# Substitutions in a minibinder against the phosphocarrier protein HPr

The binder covers a mostly helical surface of the bacterial phosphocarrier protein HPr. One stretch of this surface presents two arginines among alanines and a methionine, and the other presents two isoleucines and a methionine flanked by serines.

Target sequence: MKELKVTLKNEEGLHARPAAMFVRAANQFTSDITIVSDGDEVNGKSIIGIMSLGLYSGQEITLQADGADEAEAVEYLANFIENELE

Starting binder, 83 residues: NNNDEGSPLFKRLFAKLEPKLDAFGQAVLDAGDEGKIPEEQVDEKIDFADYAAAKVEEGDLEALIKLFKALPKAIAELERLAQ

Here is the predicted structure of the unmutated complex.
Amino acid sequence: MKELKVTLKNEEGLHARPAAMFVRAANQFTSDITIVSDGDEVNGKSIIGIMSLGLYSGQEITLQADGADEAEAVEYLANFIENELE
Amino acid sequence: NNNDEGSPLFKRLFAKLEPKLDAFGQAVLDAGDEGKIPEEQVDEKIDFADYAAAKVEEGDLEALIKLFKALPKAIAELERLAQ
């Protein structure tokens, strides 16, 4: 398992379209993807799961990837959150 | 109280709905990227998923049942438009 901490920088956080975009990106990897926020964990490949966390701009979350491509997944998805949501 | 967030039925329905909404949301984004539907329709259809998430947070079992019944029609309509 690999993990990285990332900060949401987009105005909307991770809901609606940004959440759907993240899930699509996460599905490119075979690893299990988990988003952790304030001790809550959700499946990073679930649009409803991510939206249910109520993640907002400026919030710090932990991305976890566990699988054959875990290092690549966590790096890509962390960069995706920081630079490609908007 | 009809807020059965912790009930076995709510959990089973949510487990069935979740992957369908994920597939729908991904298909909507793909269709938009391929130019098969306009960006306004992409936003509109993704707002459906946001509405679904709000109903899940409320624990509204009746709304979840309605969403589960409505989603196959939404997918079929998307497939028609994407052709």

The binder's first helix reaches from target Ser46 and Ile48 to Arg24, while its second runs from target Arg17 past Ala16 to Met51 and Ser52. All structures and outcomes here are computed, not measured. Each design is built on the running best, which at first is the starting binder.

## Design 1: L21Y and V42E

Binder Leu21, in the first helix, rests against target Ile48, and binder Val42, in the second, against target Arg17. Benchmarked against the running best, the L21Y and V42E variant ranks far lower for predicted binding. No reliable complex emerges. Tyrosine may be too large for the leucine's space, or glutamate may crowd the binder's nearby acids, but the two effects cannot be separated.

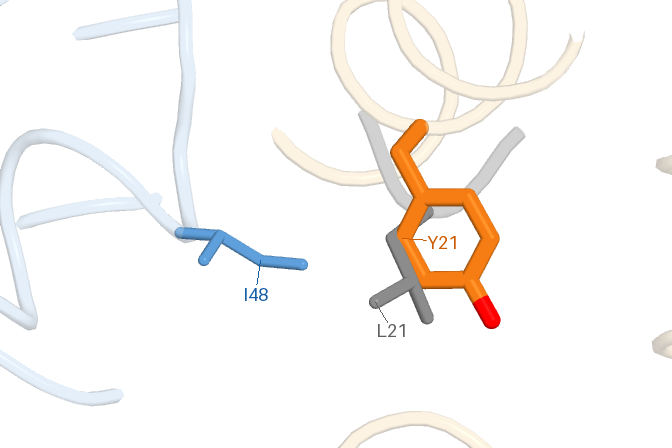
L21Y, overlaid on the earlier design's pose beside target Ile48, with the old side chain gray, the new one orange and the target blue. Only one of the repeated predictions is pictured each time, with dashes for its possible hydrogen bonds; the text follows the consensus of the predictions, so the two can differ.

## Design 2: D22P

Binder Asp22, in the first helix, hydrogen bonds to the backbone of target Ile47. If D22P is introduced, binding is predicted to weaken greatly. The binder has no dependable placement. Proline cannot make that side-chain bond and tends to distort helices, and either could explain the loss.

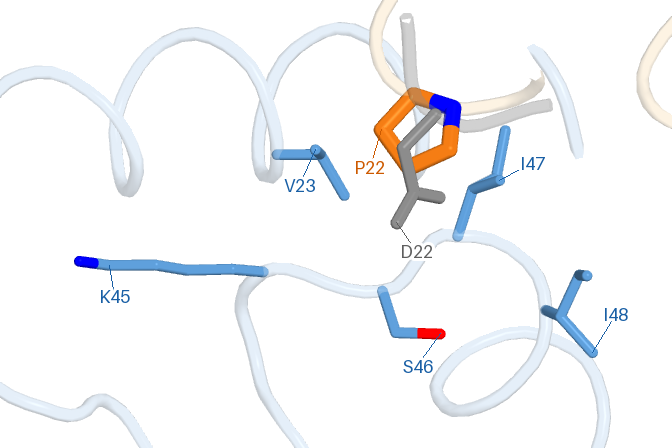
D22P with target Ser46, Ile47 and Ile48.

## Design 3: A53W

Binder Ala53, in the second helix, touches target Met51. The A53W change seems to do little to predicted binding and is not kept. Tryptophan lies against target Ile48 and hydrogen bonds to Ser52. Binder Asp22 gains contacts with target Ser46 and Ile48, while binder Phe14 and Glu18 lose theirs, so the gains and losses may cancel.

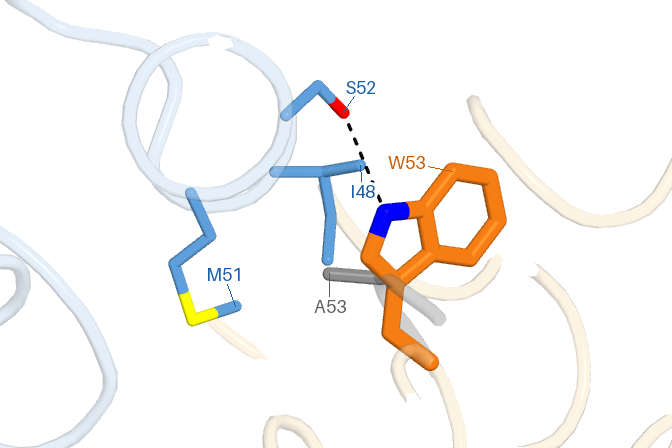
A53W with target Ile48, Met51 and Ser52.

## Design 4: E39Q and I46V

In the binder's second helix, Glu39 forms a salt bridge with target Arg17, and binder Ile46 covers target Ala16 and Arg17. Compared with the running best, E39Q with I46V produces much looser predicted binding. The modelled complex is too uncertain to read. Glutamine removes a charge and valine shortens a nonpolar side chain, so both could loosen the hold on Arg17.

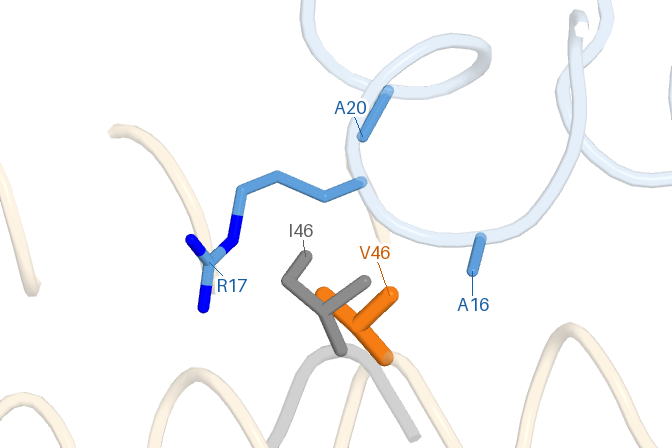
I46V with target Ala16, Arg17 and Ala20.

## Design 5: E39Q and A49K

Binder Glu39 pairs with target Arg17, while binder Ala49, further along the second helix, only grazes target Ile47 and Met51. Carrying E39Q and A49K, the binder is predicted to be far weaker than the running best. It finds no convincing position. The lost negative charge is again a suspect, though E39Q is not tested alone, and lysine may be costly beside nonpolar residues.

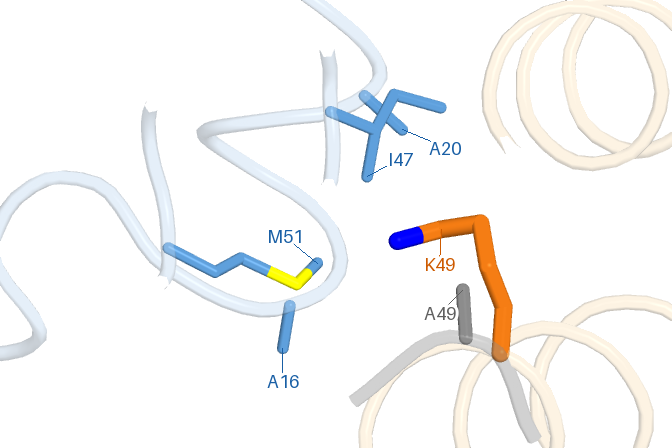
A49K, overlaid on the earlier pose, with target Ala16, Ala20, Ile47 and Met51.

## Design 6: A53V

A53V modestly enlarges binder Ala53, which touches target Met51. Set against the running best, the variant ranks about equally for predicted binding and is left behind. Valine meets target Ile48 and Ser52, and the binder's first helix trades contacts just as it does with tryptophan. This position appears to tolerate extra bulk without profiting from it.

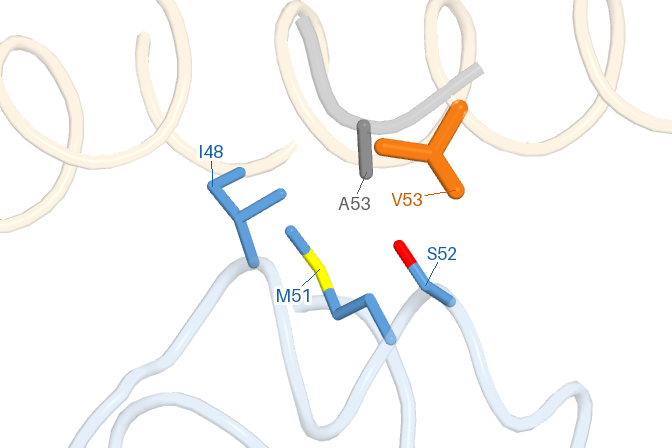
A53V with target Ile48, Met51 and Ser52.

## Design 7: Q26W and V56Y

Binder Gln26, in the first helix, lies along target Arg24 and hydrogen bonds to Asn27. Binder Val56, in the second, touches target Ile48. If Q26W and V56Y are introduced, binding is expected to weaken sharply. No trustworthy arrangement results. Either large ring might hold the two surfaces apart.

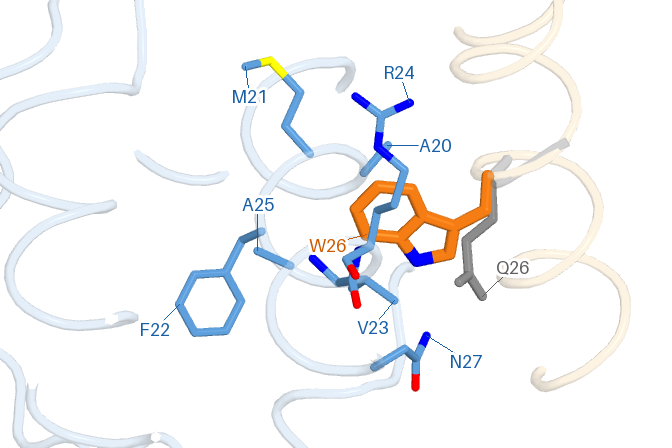
Q26W, overlaid on the earlier pose, with target residues including Val23, Arg24 and Asn27.

## Design 8: D22S and D33K

Binder Asp22 bonds to the backbone of target Ile47, and binder Asp33, late in the same helix, forms a salt bridge with target Arg24. Together, D22S and D33K seem to hurt predicted binding badly. The binder's placement becomes uncertain. Serine may be too short to reach the backbone, and lysine would be expected to repel the arginine.

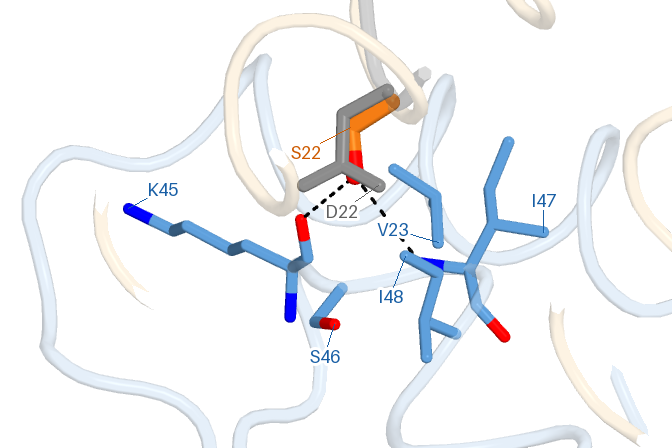
D22S with target Ser46, Ile47 and Ile48.

## Design 9: Q26V

Q26V replaces binder Gln26, which contacts target Arg24 and Asn27. Compared with the running best, it produces much tighter predicted binding, and this design becomes the running best. Valine stays against Arg24 but gives up the hydrogen bond to Asn27. The contacts alone do not explain the gain. Perhaps a compact nonpolar group suits the arginine's hydrocarbon stem, while a hydrogen bond that competes with water is worth little.

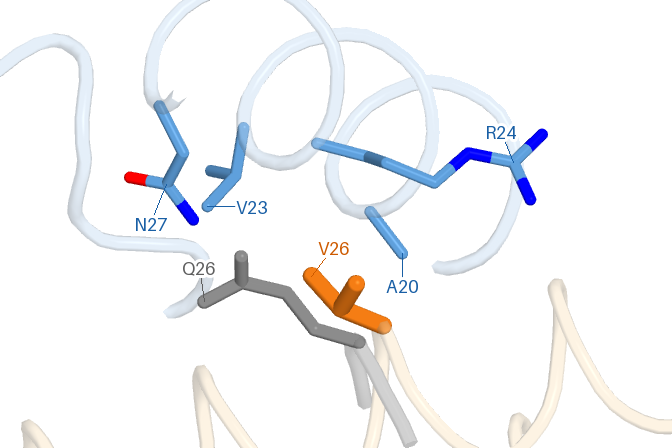
Q26V with target Ala20, Val23, Arg24 and Asn27.

## Design 10: E18A and L29Y

In the first helix, binder Glu18 touches and hydrogen bonds to target Ser46, and binder Leu29 sits among target Ala20, Met21 and Arg24. Carrying E18A and L29Y, the binder is expected to be much weaker than the running best. There is no credible complex to inspect. Alanine forfeits the hydrogen bond, and tyrosine may fit the leucine's site poorly.

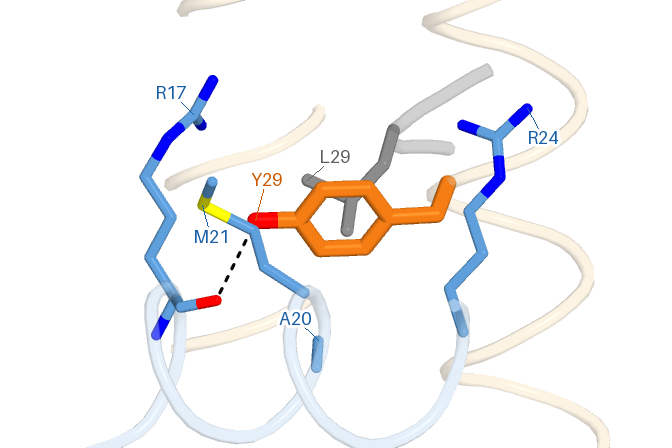
L29Y with target Arg17, Ala20, Met21 and Arg24.

## Design 11: L21F and V42P

Binder Leu21 leans on target Ile48, while binder Val42 now only brushes target Arg17. Benchmarked against the running best, the L21F and V42P variant ranks far lower for computed binding. Its position on HPr is unresolved. Proline may disrupt the second helix, or an aromatic ring may crowd Ile48, as suspected for L21Y.

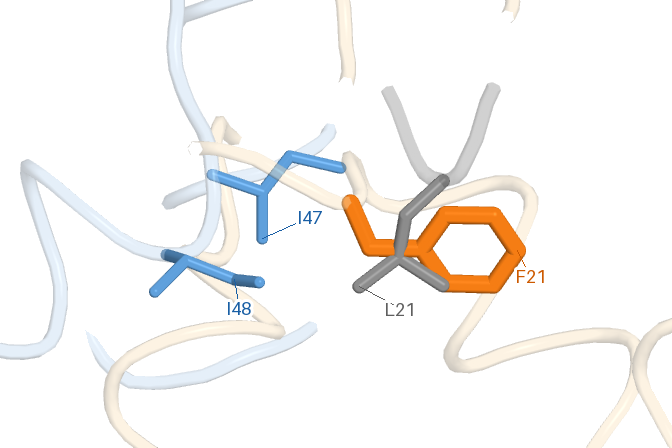
L21F, overlaid on the earlier pose, with target Ile47 and Ile48.

## Design 12: I46F and E57I

Binder Ile46 covers target Ala16 and Arg17, and binder Glu57, late in the second helix, scarcely reaches target Ser52. If I46F and E57I are introduced, binding is predicted to improve greatly, and both join Q26V in the running best.

Phenylalanine keeps the old contacts and extends to target Ala20, while the new isoleucine meets target Ile48, Met51 and Ser52. Binder Asp50 leaves target Met51, settles against target Ala16 and hydrogen bonds to its backbone. Fuller burial of nonpolar surface is a likely reason, though neither substitution can be credited alone.

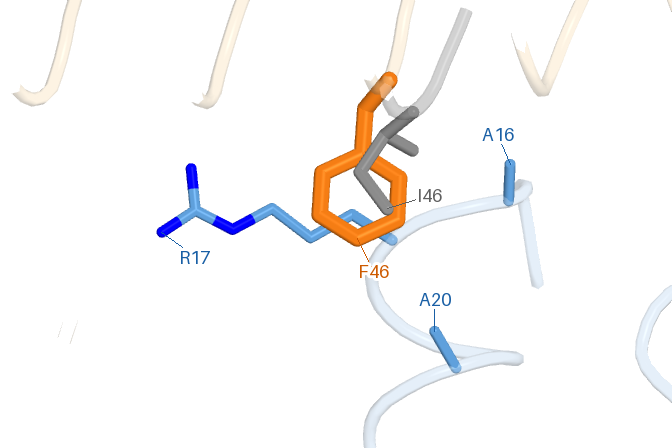
I46F with target Ala16, Arg17 and Ala20.

## Design 13: D22W and I57A

Binder Asp22 touches target Ser46 and bonds to the Ile47 backbone, while binder Ile57 spans target Ile48, Met51 and Ser52. The D22W and I57A changes seem to hurt predicted binding severely. No clear binding mode remains. Tryptophan cannot accept a hydrogen bond as aspartate does, and alanine offers much less surface, so both may contribute.

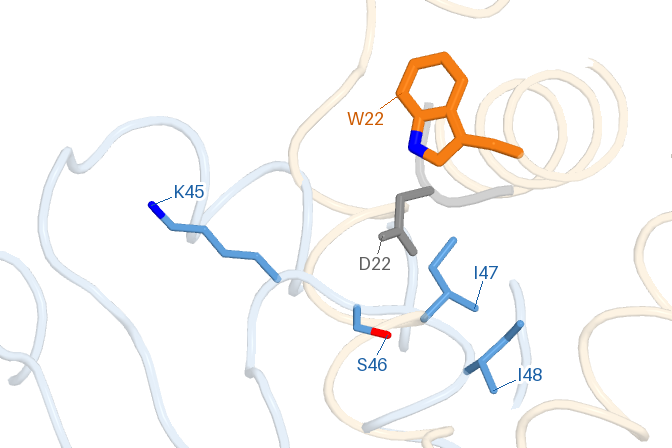
D22W, overlaid on the earlier pose, with target Lys45, Ser46, Ile47 and Ile48.

## Design 14: V26E and D43L

Binder Val26 rests on target Arg24, and binder Asp43, in the second helix, forms a salt bridge with target Arg17. Relative to the running best, V26E with D43L produces far looser modelled binding. Each new side chain only skims its arginine, although binder Glu18 gains contact with target Ile48. The lost packing and lost salt bridge may both matter. Notice that placing glutamate near an arginine does not guarantee a salt bridge.

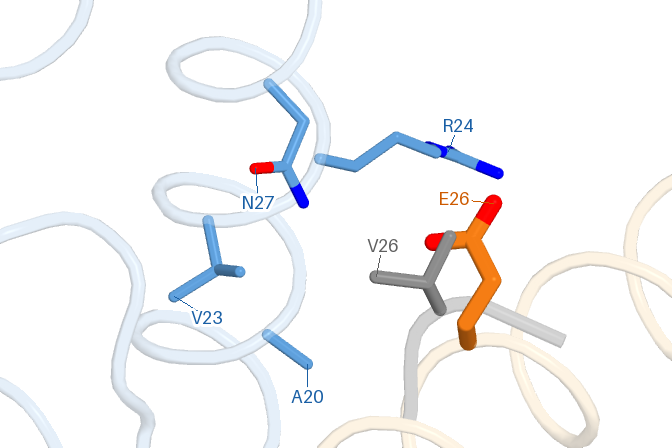
V26E with target Ala20, Val23, Arg24 and Asn27.

## Design 15: L29Y

Binder Leu29 nestles among target Ala20, Met21 and Arg24. Carrying L29Y as its only new substitution, the binder is predicted to be weaker than the running best. Tyrosine retains Met21 and Arg24 but loses Ala20, suggesting that a flat ring follows this surface less closely than branched leucine does.

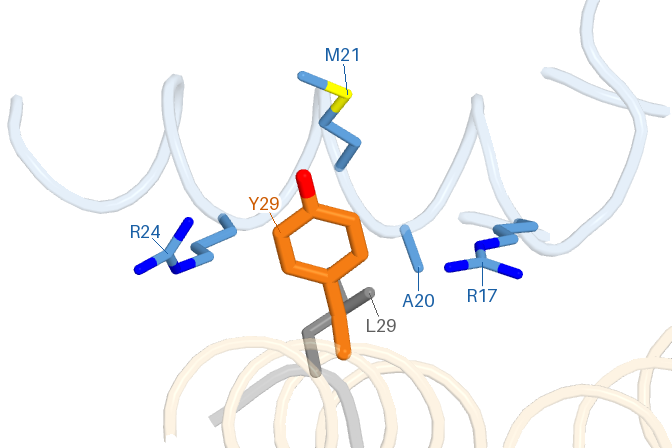
L29Y with target Arg17, Ala20, Met21 and Arg24.

## Design 16: L17F and P38T

Neither binder Leu17, in the first helix, nor binder Pro38, in a loop, makes lasting contact with the target. Benchmarked against the running best, the L17F and P38T variant ranks higher for predicted binding, and both substitutions are kept. Phenylalanine reaches target Ile48, while threonine has no consistent partner on HPr. The added nonpolar contact is the simplest explanation, but an effect through the loop cannot be excluded.

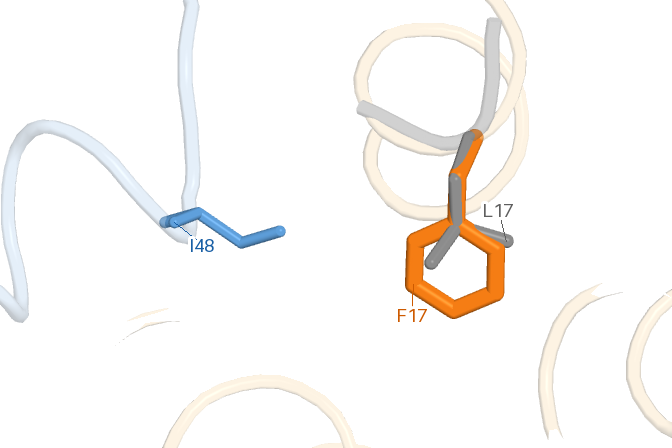
L17F with target Ile48.

## Design 17: A49I

In the running best, binder Ala49 lightly touches target Ala16. If A49I is introduced, binding is expected to stay about the same, so alanine remains. Isoleucine makes fuller contact with Ala16, which may add little because binder Phe46 and Asp50 already cover that residue.

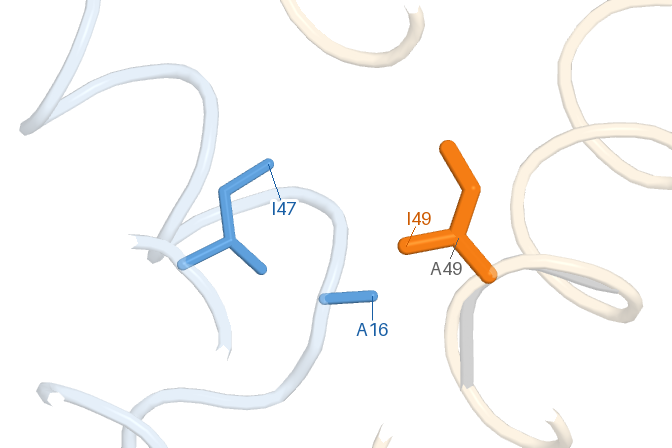
A49I with target Ala16 and Ile47.

## The final design and what HPr wants from a binder

Design 16 is the overall best. It carries L17F, Q26V, P38T, I46F and E57I, ranks far above the start for predicted binding, and has a confidently modelled interface.

Final sequence: NNNDEGSPLFKRLFAKFEPKLDAFGVAVLDAGDEGKITEEQVDEKFDFADYAAAKVIEGDLEALIKLFKALPKAIAELERLAQ

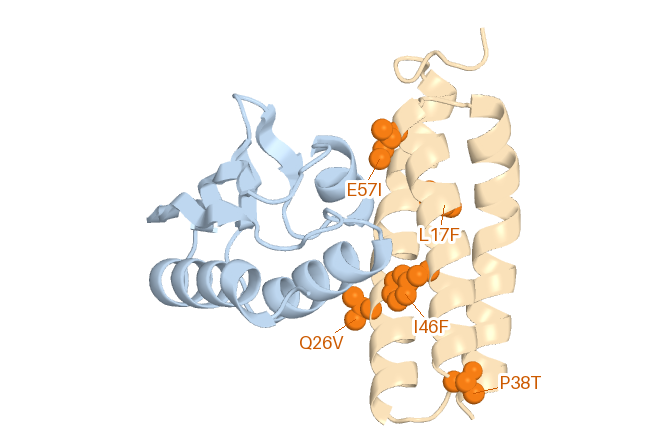
The whole final complex, with the target pale blue, the binder pale orange and the side chains that differ from the start as orange spheres.

The predictions favor broad nonpolar coverage. Binder Phe14, Phe17, Leu21 and Val56 surround target Ile48, binder Ile57 covers target Met51 and Ser52, and binder Phe46 lies across target Ala16, Arg17 and Ala20. Beside target Arg24, single substitutions favor aliphatic side chains in the binder: valine over glutamine at position 26, and leucine over tyrosine at 29.

They also favor keeping the binder's interface acids. Glu39 and Asp43 pair with target Arg17, Asp30 and Asp33 pair with target Arg24, and Glu18 bonds to target Ser46. Binder Asp22 and Asp50 reach the target backbone at Ile47 and Ala16. This evidence is less direct, since most of it comes from paired substitutions, and Asp30 and Asp50 are never varied.

The predictions disfavor proline within the interface helices and removal of the tested acids in this group. With the same caution about pairs, they also disfavor aromatic rings at binder positions 21, 26 and 56, and lysine at 33 or 49. Larger nonpolar side chains at 49 and 53 make new contacts but bring no predicted gain.